# Nanobody replacements against a thioredoxin-like protein from Methanococcus voltae

The target was a thioredoxin-like fold domain-containing protein from Methanococcus voltae.

Target sequence: MSSKLVFKVYGLGCASCNKLFKDLNDAISDLKEAELKDYETEVLKVEDPKEIFKDVLNIPGLAINDEIMFEQEKPDKKQLIELIKEYLATEN

Starting nanobody binder (numbered sequentially, as is the target): QVQLQESGGGLVQAGGSLRLSCAASGITIIRAILAWYRQTPGKQRERIAIIRRNGRTKYVDSVKGRFTISRDDAKNTMYLQMNSLIPEDTAVYYCNLFRFARGRFQHFWGRGTQVTVSS

Modelled complex:
Amino acid sequence: MSSKLVFKVYGLGCASCNKLFKDLNDAISDLKEAELKDYETEVLKVEDPKEIFKDVLNIPGLAINDEIMFEQEKPDKKQLIELIKEYLATEN
Amino acid sequence: QVQLQESGGGLVQAGGSLRLSCAASGITIIRAILAWYRQTPGKQRERIAIIRRNGRTKYVDSVKGRFTISRDDAKNTMYLQMNSLIPEDTAVYYCNLFRFARGRFQHFWGRGTQVTVSS
């Protein structure tokens, strides 16, 4: 199984997109000694409109290992923690 | 309202094949992760196959190479092709749809369909 998770945050630099990026990094940090302890993590911003609209129709969006988890959503840190936990449960 | 309806279960001889279908209504499967579970009496429900929005699949070892999960987003239906069936595959099979929407996970379950494999 992969031991690496690549998170892509889709956005054009708006306040909602920047908050998602911050909340995601905070969520990952909270999980690094727990559910993510055996994972290498990387968080990327995708801000080129041509690249964004290959994957999603609406922003902000999030992908994990190129699977689109949502678009046009603004989950907070707590909701992102639950999203990551559920993703890991379905990978096993 | 959201409904998942399994079909295609039944009685089959060992070595035989069945194809299960799960038709969704009231929700599109396009934005969902789809899975098949099975349960025998006295045991916990076990996820045996999962298919993601991008088509990537995973299986438990006991069904790998024999079972194939697939999705037809245009027909709003997912499938489980079961080949080389053995009596140990006897169980109630449930389809499961889940997605992240409105800031939370939403899980939907079918009622289940019985599969019985005789020796």
């Amino acid at each position: 199984m992969s031991s690496k998770l690549v998170f892509k945050v889709y956005g054009l630099g708006c306040a909602s997109c920047n908050k998602l990026f911050k909340d995601l990094n905070d969520a990952i940090s909270d999980l690094k000694e727990a559910e993510l302890k055996d994972y290498e993590t990387e968080v990327l911003k995708v801000e080129d409109p041509k690249e964004i609209f290959k994957d999603v129709l609406n922003i902000p969006g999030l992908a994990i290992n190129d699977e689109i988890m949502f678009e046009q959503e603004k989950p907070d840190k707590k909701q992102l923690i639950e999203l990551i936990k559920e993703y890991l449960a379905t990978e096993n | 309202q959201v409904q998942l309806q399994e079909s295609g279960g039944g009685l089959v001889q060992a070595g035989g094949s069945l194809r299960l279908s799960c038709a969704a209504s009231g929700i599109t499967i396009i934005r969902a992760i789809l899975a098949w579970y099975r349960q025998t009496p006295g045991k916990q429900r076990e996820r045996i196959a999962i298919i993601r929005r991008n088509g990537r699949t995973k299986y438990v070892d006991s069904v790998k190479g024999r079972f194939t999960i697939s999705r037809d987003d245009a027909k709003n239906t997912m499938y489980l092709q079961m080949n080389s069936l053995i009596p140990e595959d006897t169980a109630v099979y449930y389809c499961n749809l889940f997605r992240f929407a409105r800031g939370r996970f939403q899980h939907f379950w079918g009622r289940g369909t019985q599969v019985t494999v005789s020796s």

All structures and binding effects described here, however plausible, were computed rather than measured.

## Trial 1: R52Y/F100Q

R52Y/F100Q was predicted to weaken affinity greatly relative to the starting design, which remained the reference. Binder R52 in CDR2 had formed salt bridges with target E67 and E91 and a hydrogen bond with T90, while binder F100 in CDR3 had rested against target F70, P75 and L83. The variant could not be placed reliably. Losing either the positive charge or the hydrophobic ring could have been responsible.

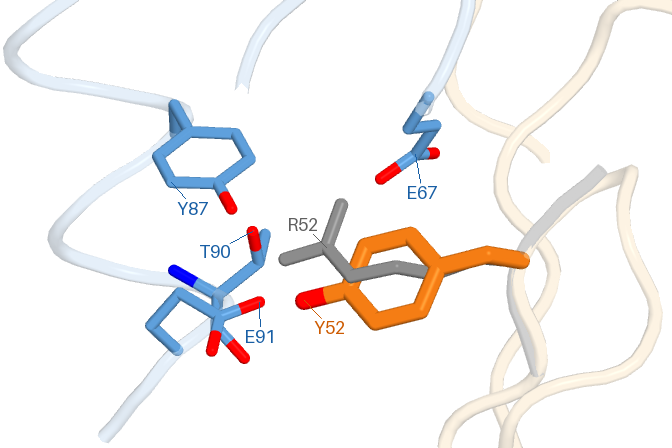
R52Y, laid onto the earlier design's pose near target E67, Y87, T90 and E91, with the old side chain gray, the new one orange and target residues blue. These views use one predicted model apiece and draw its polar contacts as dashes; the text goes by what most predictions agree on, which may be fewer bonds.

## Trial 2: N54T

With N54T applied, predicted binding was enhanced, and the variant became the reference. Binder N54 in CDR2 had only grazed target D66 and E67, whereas threonine settled against E67, perhaps helped by its methyl group. Binder R47 gained a hydrogen bond to the target N92 backbone and binder F105 reached target M69, although binder R56 lost its salt bridge with E67.

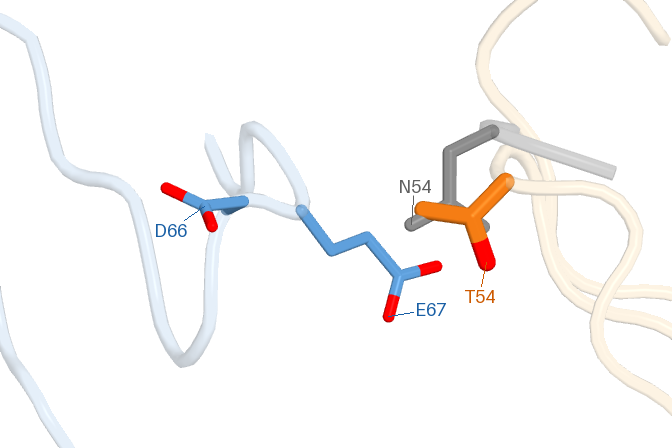
N54T beside target D66 and E67.

## Trial 3: A101W/G103S

For the binder carrying A101W/G103S, modelled association was disfavored relative to the reference, and the pair was dropped. In CDR3, W101 made as little contact with target E73 as alanine had. Binder S103 kept the backbone hydrogen bond to E73 and added contact with target P75 and Q79. These contacts did not explain the decline, and neither replacement was isolated.

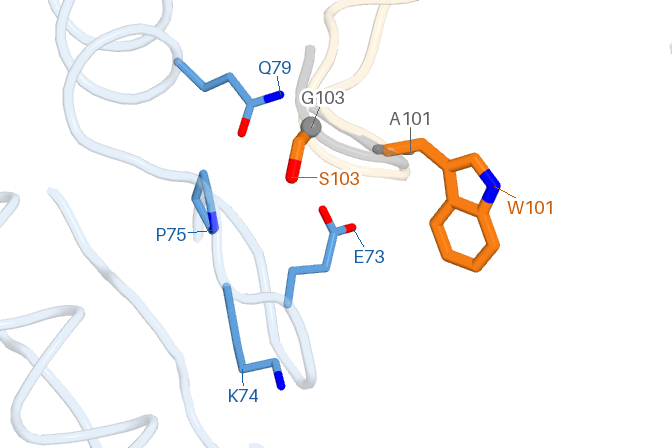
A101W/G103S near target E73, K74, P75 and Q79.

## Trial 4: R31Y/R56S

The R31Y/R56S replacements sharply reduced predicted affinity and were not kept. Binder R31 in CDR1 had paired with target E71, and binder R56 in CDR2 with target E91. Neither tyrosine nor serine can form a salt bridge, and no dependable complex was obtained. The result suggested that this acidic surface favored positive partners, without showing which arginine mattered more.

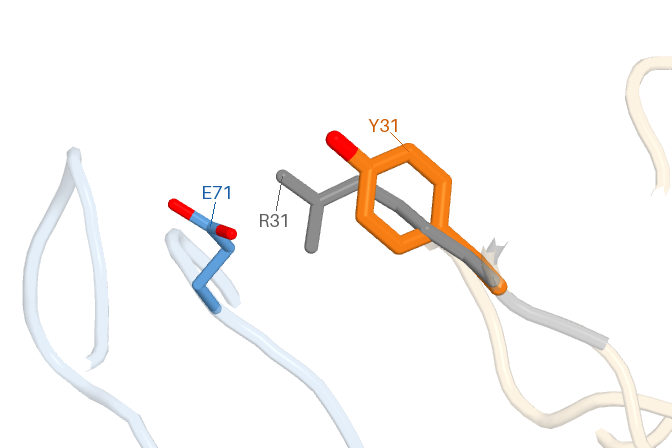
R31Y, laid onto the earlier design's pose, beside target E71.

## Trial 5: I50Y

I50Y appeared unfavorable to predicted binding, so the reference stood. Binder I50 in CDR2 had lain against target T90, whereas tyrosine hydrogen-bonded to target E91. Binder framework residue R47 also lost its hydrogen bonds to the backbone of target A89 and N92. The larger ring may have disturbed the fit around the target's C-terminus by more than the new bond repaid.

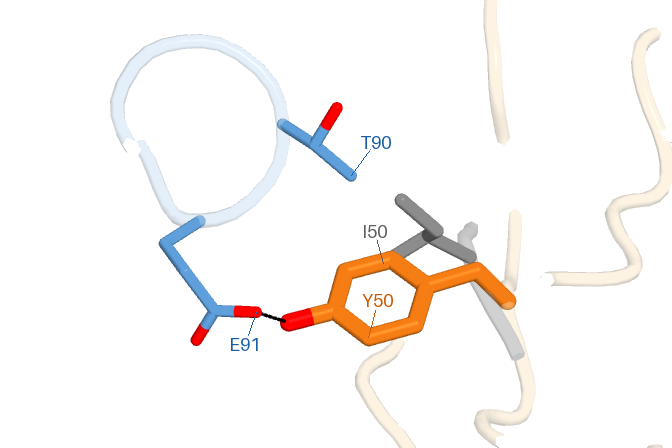
I50Y near target T90 and E91.

## Trial 6: F100L

F100L weakened computed affinity severely and was discarded. The binder's phenylalanine had covered target F70, P75 and L83, a nonpolar patch assembled from a strand, a loop and a helix. With leucine, the binding arrangement became uncertain. Since leucine is also hydrophobic, the patch probably required the size or flat aromatic shape of phenylalanine.

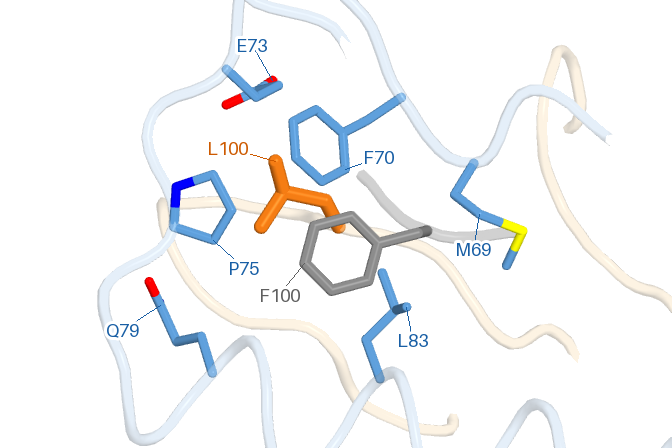
F100L among target M69, F70, E73, P75, Q79 and L83.

## Trial 7: F105W

With F105W applied, binding was expected to be stronger, and this design became the reference. The CDR3 tryptophan retained phenylalanine's contacts with target M69, L83 and E86 and added hydrogen bonding to the backbone of target E82 and L83. Its indole combines a broad ring with an NH donor, which plausibly suited this helix. The gain came despite binder R47 losing its bond to target N92.

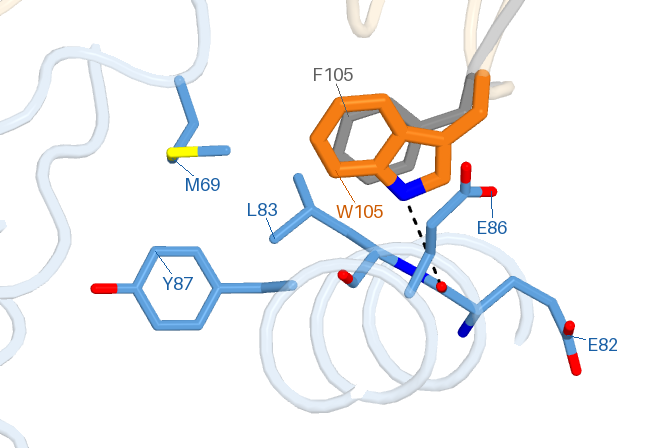
F105W with target M69, E82, L83, E86 and Y87.

## Trial 8: I50E

For the binder carrying I50E, predicted association was strongly disfavored, and isoleucine was retained. Binder I50 now only brushed target T90, as did the glutamate. Binder R31 gained contact with target I68 and binder R53 a salt bridge with target E67, so the contacts did not account for the loss. A negative charge near the target's acidic C-terminal region may have been costly.

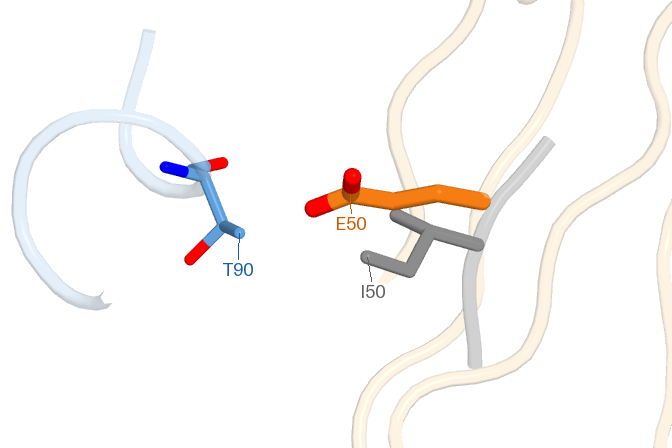
I50E beside target T90.

## Trial 9: F100L/R102K

The F100L/R102K replacements greatly reduced expected affinity and were not adopted. Binder F100 again gave up its ring against target F70, P75 and L83, and no trustworthy placement emerged. Binder R102 had bonded to target E73 through its backbone, which lysine could in principle also do. Because F100L alone had been very damaging, the effect of R102K remained unknown.

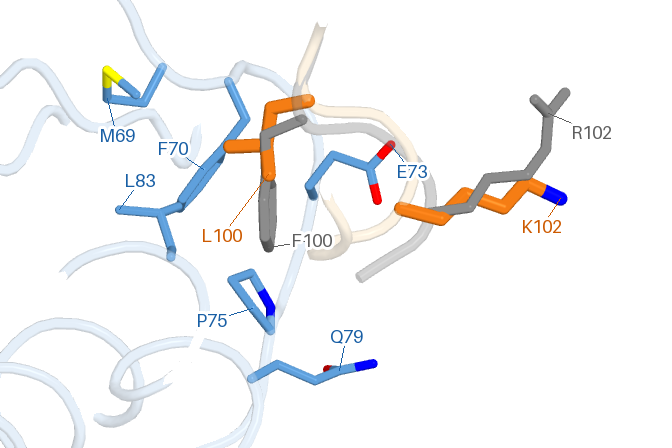
F100L/R102K near target M69, F70, E73, P75, Q79 and L83.

## Trial 10: K58N/F100D

K58N/F100D appeared highly unfavorable to modelled binding, leaving the reference unchanged. Binder K58 in CDR2 had hydrogen-bonded to the target E91 backbone, which the shorter asparagine might not reach. Aspartate at binder position 100 replaced the ring that had met target F70, P75 and L83 with a charge, a likely mismatch. The complex was too uncertain to interpret, and the two effects were not separated.

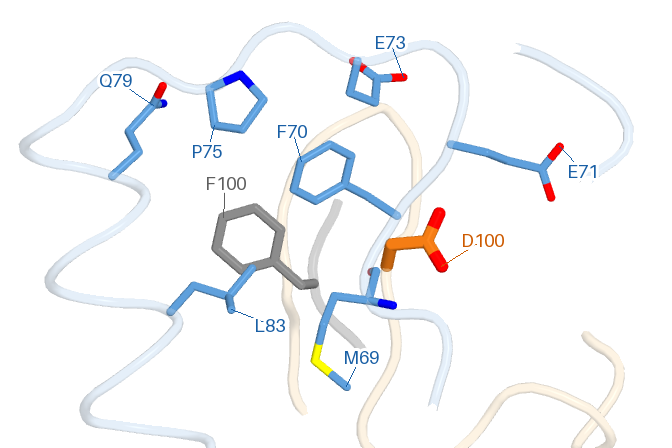
F100D among target M69, F70, E71, E73, P75, Q79 and L83.

## Trial 11: G103D

G103D weakened predicted affinity and was set aside. Binder D103 preserved the backbone hydrogen bond to target E73 and touched target P75 and Q79, but brought its negative charge close to E73. Binder W105 also lost its bond to the target L83 backbone. Repulsion probably contributed, although the earlier decline with neutral serine, alongside A101W, left open that any side chain here was unwelcome.

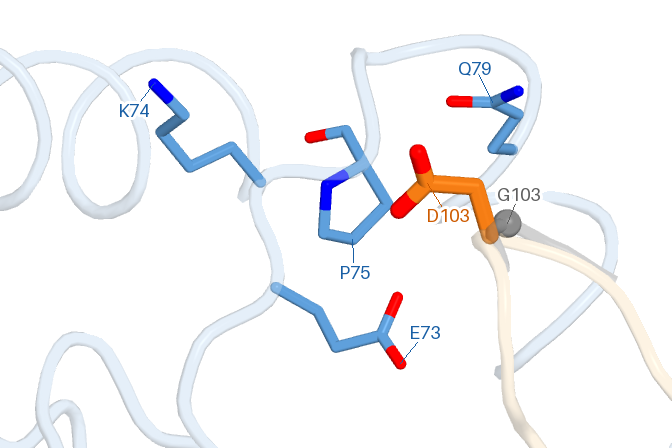
G103D near target E73, K74, P75 and Q79.

## Trial 12: F100T

With F100T applied, computed binding was greatly reduced, and phenylalanine stayed. The binder's threonine touched target M69 and hydrogen-bonded to its backbone, but the contacts with target F70, P75 and L83 were gone. Binder G103 and W105 lost bonds to target E73 and E82, respectively. New contacts from binder R47 and R102 did not compensate, suggesting that the ring helped seat the surrounding CDR3 loop.

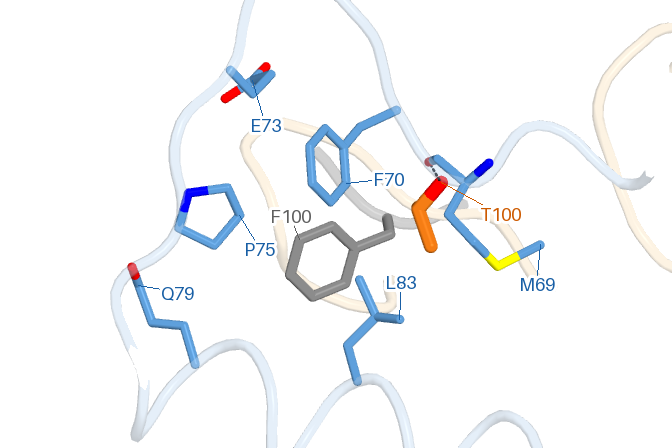
F100T among target M69, F70, E73, P75, Q79 and L83.

## Trial 13: R56Y

For the binder carrying R56Y, association was predicted to be less favorable than for the reference, which was kept. The binder's arginine had formed a salt bridge with target E91, which tyrosine scarcely reached. Binder R31, R52 and K58 gained contacts with target I68, Y87 and N92, respectively, but these apparently did not make up for the lost charge pair.

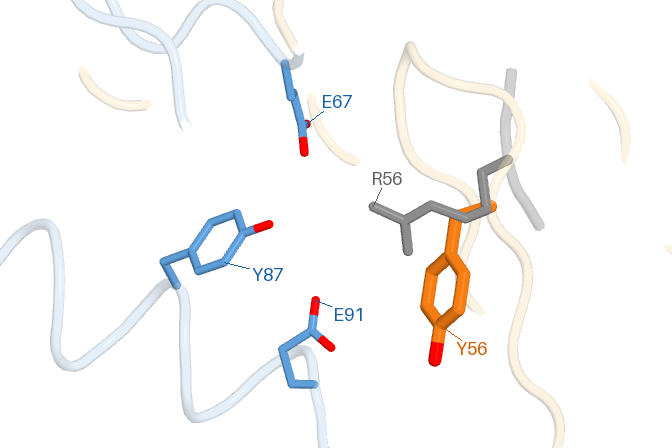
R56Y near target E67, Y87 and E91.

## Trial 14: R52N/W105K

The R52N/W105K replacements cut predicted affinity sharply and were not carried forward. Asparagine removed the charge with which binder R52 had bridged target E67 and E91. Lysine removed the ring with which binder W105 had covered target M69, L83 and E86. The variant had no well-defined position on the target, and either loss might have sufficed.

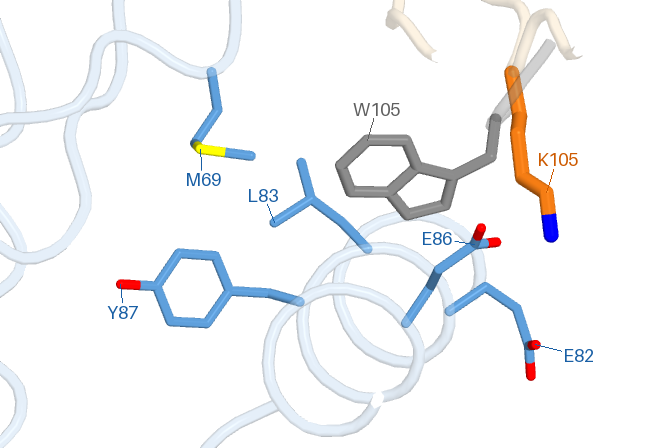
W105K, laid onto the earlier design's pose, with target M69, E82, L83, E86 and Y87.

## Trial 15: T54L/K58L

T54L/K58L seemed unfavorable to computed binding, and the reference was retained. At binder position 54, leucine lay against target D66, whereas threonine had contacted E67. Binder L58 could not reproduce lysine's hydrogen bond to the target E91 backbone and only skimmed T90, E91 and N92. Nonpolar side chains may have suited these polar surroundings poorly, though neither was tested alone.

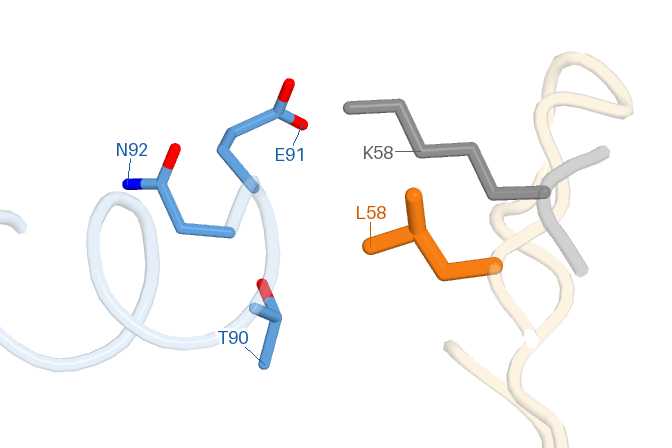
K58L near target T90, E91 and N92.

## Trial 16: W105Q

W105Q weakened modelled affinity greatly and was dropped. The binder's glutamine touched and hydrogen-bonded to target E86, but lost tryptophan's contacts with target M69 and L83 and its backbone bonds to the helix. Added contacts from binder R53 to target E67 and binder F98 to target E86 did not offset this. Hydrogen bonding without a large aromatic surface appeared insufficient here.

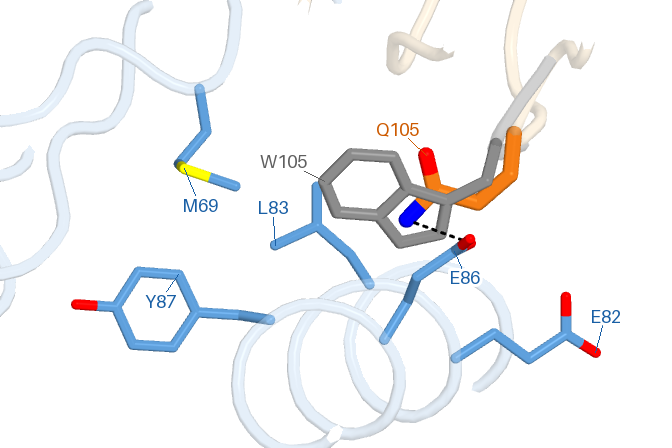
W105Q with target M69, E82, L83, E86 and Y87.

## Trial 17: I50Q

With I50Q applied, expected binding was reduced, so isoleucine remained. The binder's glutamine lay against target T90 and hydrogen-bonded to its backbone, where isoleucine had made only marginal contact. Binder K58 also gained contact with target N92. These additions did not explain the decline. Together with I50Y and I50E, it suggested a preference for a compact nonpolar residue, possibly to support the binder's own structure.

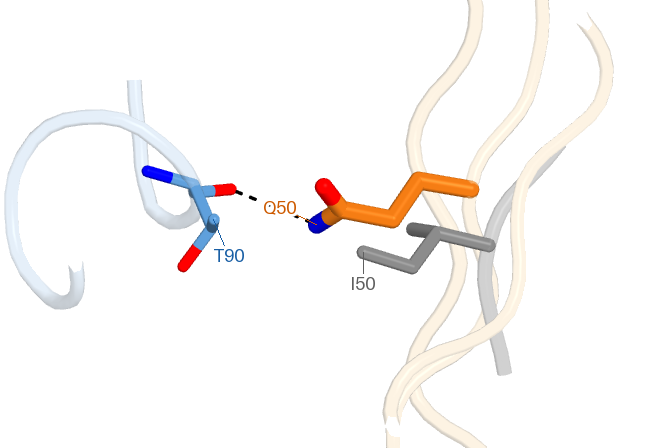
I50Q beside target T90.

## Trial 18: F98I/F100N

For the binder carrying F98I/F100N, predicted association was far less favorable than for the reference, which stood. In CDR3, F98 had contacted target T90, and F100 the patch of target F70, P75 and L83. Without these rings, no credible complex was found. Earlier results made F100N a likely cause, leaving the tolerance for F98I unresolved.

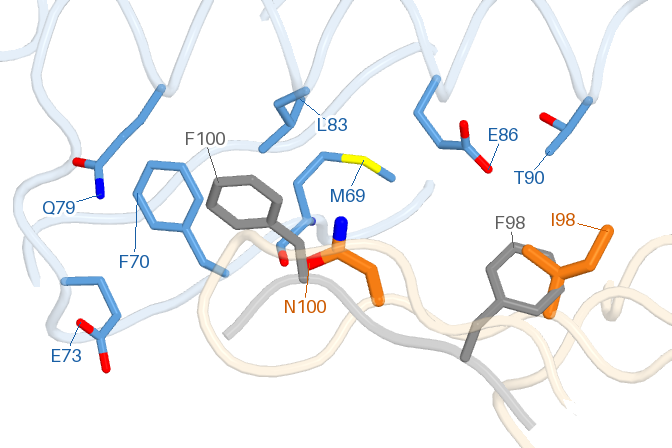
F98I/F100N near target M69, F70, E73, Q79, L83, E86 and T90.

## Trial 19: R53Q/K58R

The R53Q/K58R replacements enhanced predicted affinity, and the variant became the reference. Binder R53 in CDR2 had touched target I68 and bonded through its backbone to E67. Glutamine instead lay against E67 and hydrogen-bonded to the I68 backbone, while binder R58 preserved lysine's bond to the target E91 backbone. Binder R31 gained contact with I68 and a hydrogen bond to the target D55 backbone. A better fit along the strand was plausible, but neither replacement could be credited alone.

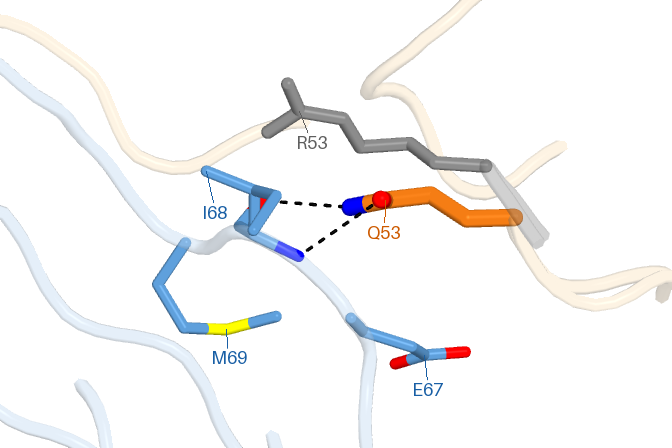
R53Q near target E67, I68 and M69.

## Final design and target preferences

The best design carried N54T, F105W and R53Q/K58R. Its interface was modelled with confidence, and it was predicted to bind far better than the starting design.

Final sequence: QVQLQESGGGLVQAGGSLRLSCAASGITIIRAILAWYRQTPGKQRERIAIIRQTGRTRYVDSVKGRFTISRDDAKNTMYLQMNSLIPEDTAVYYCNLFRFARGRWQHFWGRGTQVTVSS

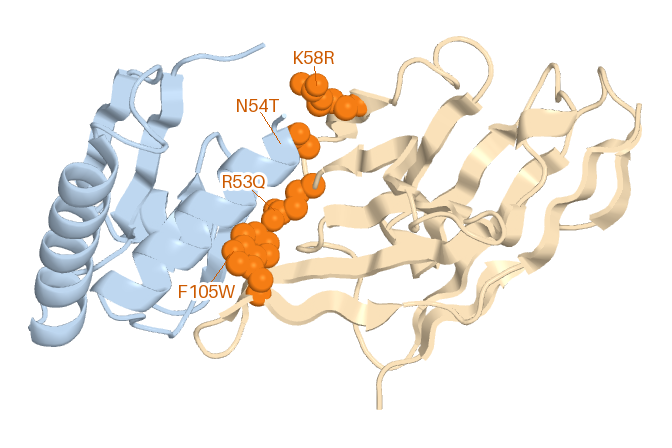
The whole final complex, with the target pale blue, the binder pale orange and side chains differing from the start as orange spheres.

The predictions favored an aromatic CDR3 core. Binder F100 covered target F70, P75 and L83, and every variant lacking it fared far worse, even with leucine. At binder position 105, tryptophan was preferred to phenylalanine against the helix bearing target L83, E86 and Y87, whereas glutamine was very costly. Binder F98 against target T90 and binder H107, hydrogen-bonded to target E86, completed this face, although their individual value was not tested.

Around that core, the predictions favored positive side chains facing the target's glutamates: binder R31 at E71, R52 at E67 and E91, and R56 at E91. Of these, only R56 was replaced alone. Charge was not needed everywhere, since neutral binder Q53 and T54 suited the strand at target E67 and I68. A long hydrogen-bond donor at binder position 58 reached the target E91 backbone.

Isoleucine remained preferred at binder position 50 and glycine at 103. The predictions argued against acidic residues at either position, and against giving up aromatic packing or a salt bridge for an extra polar contact.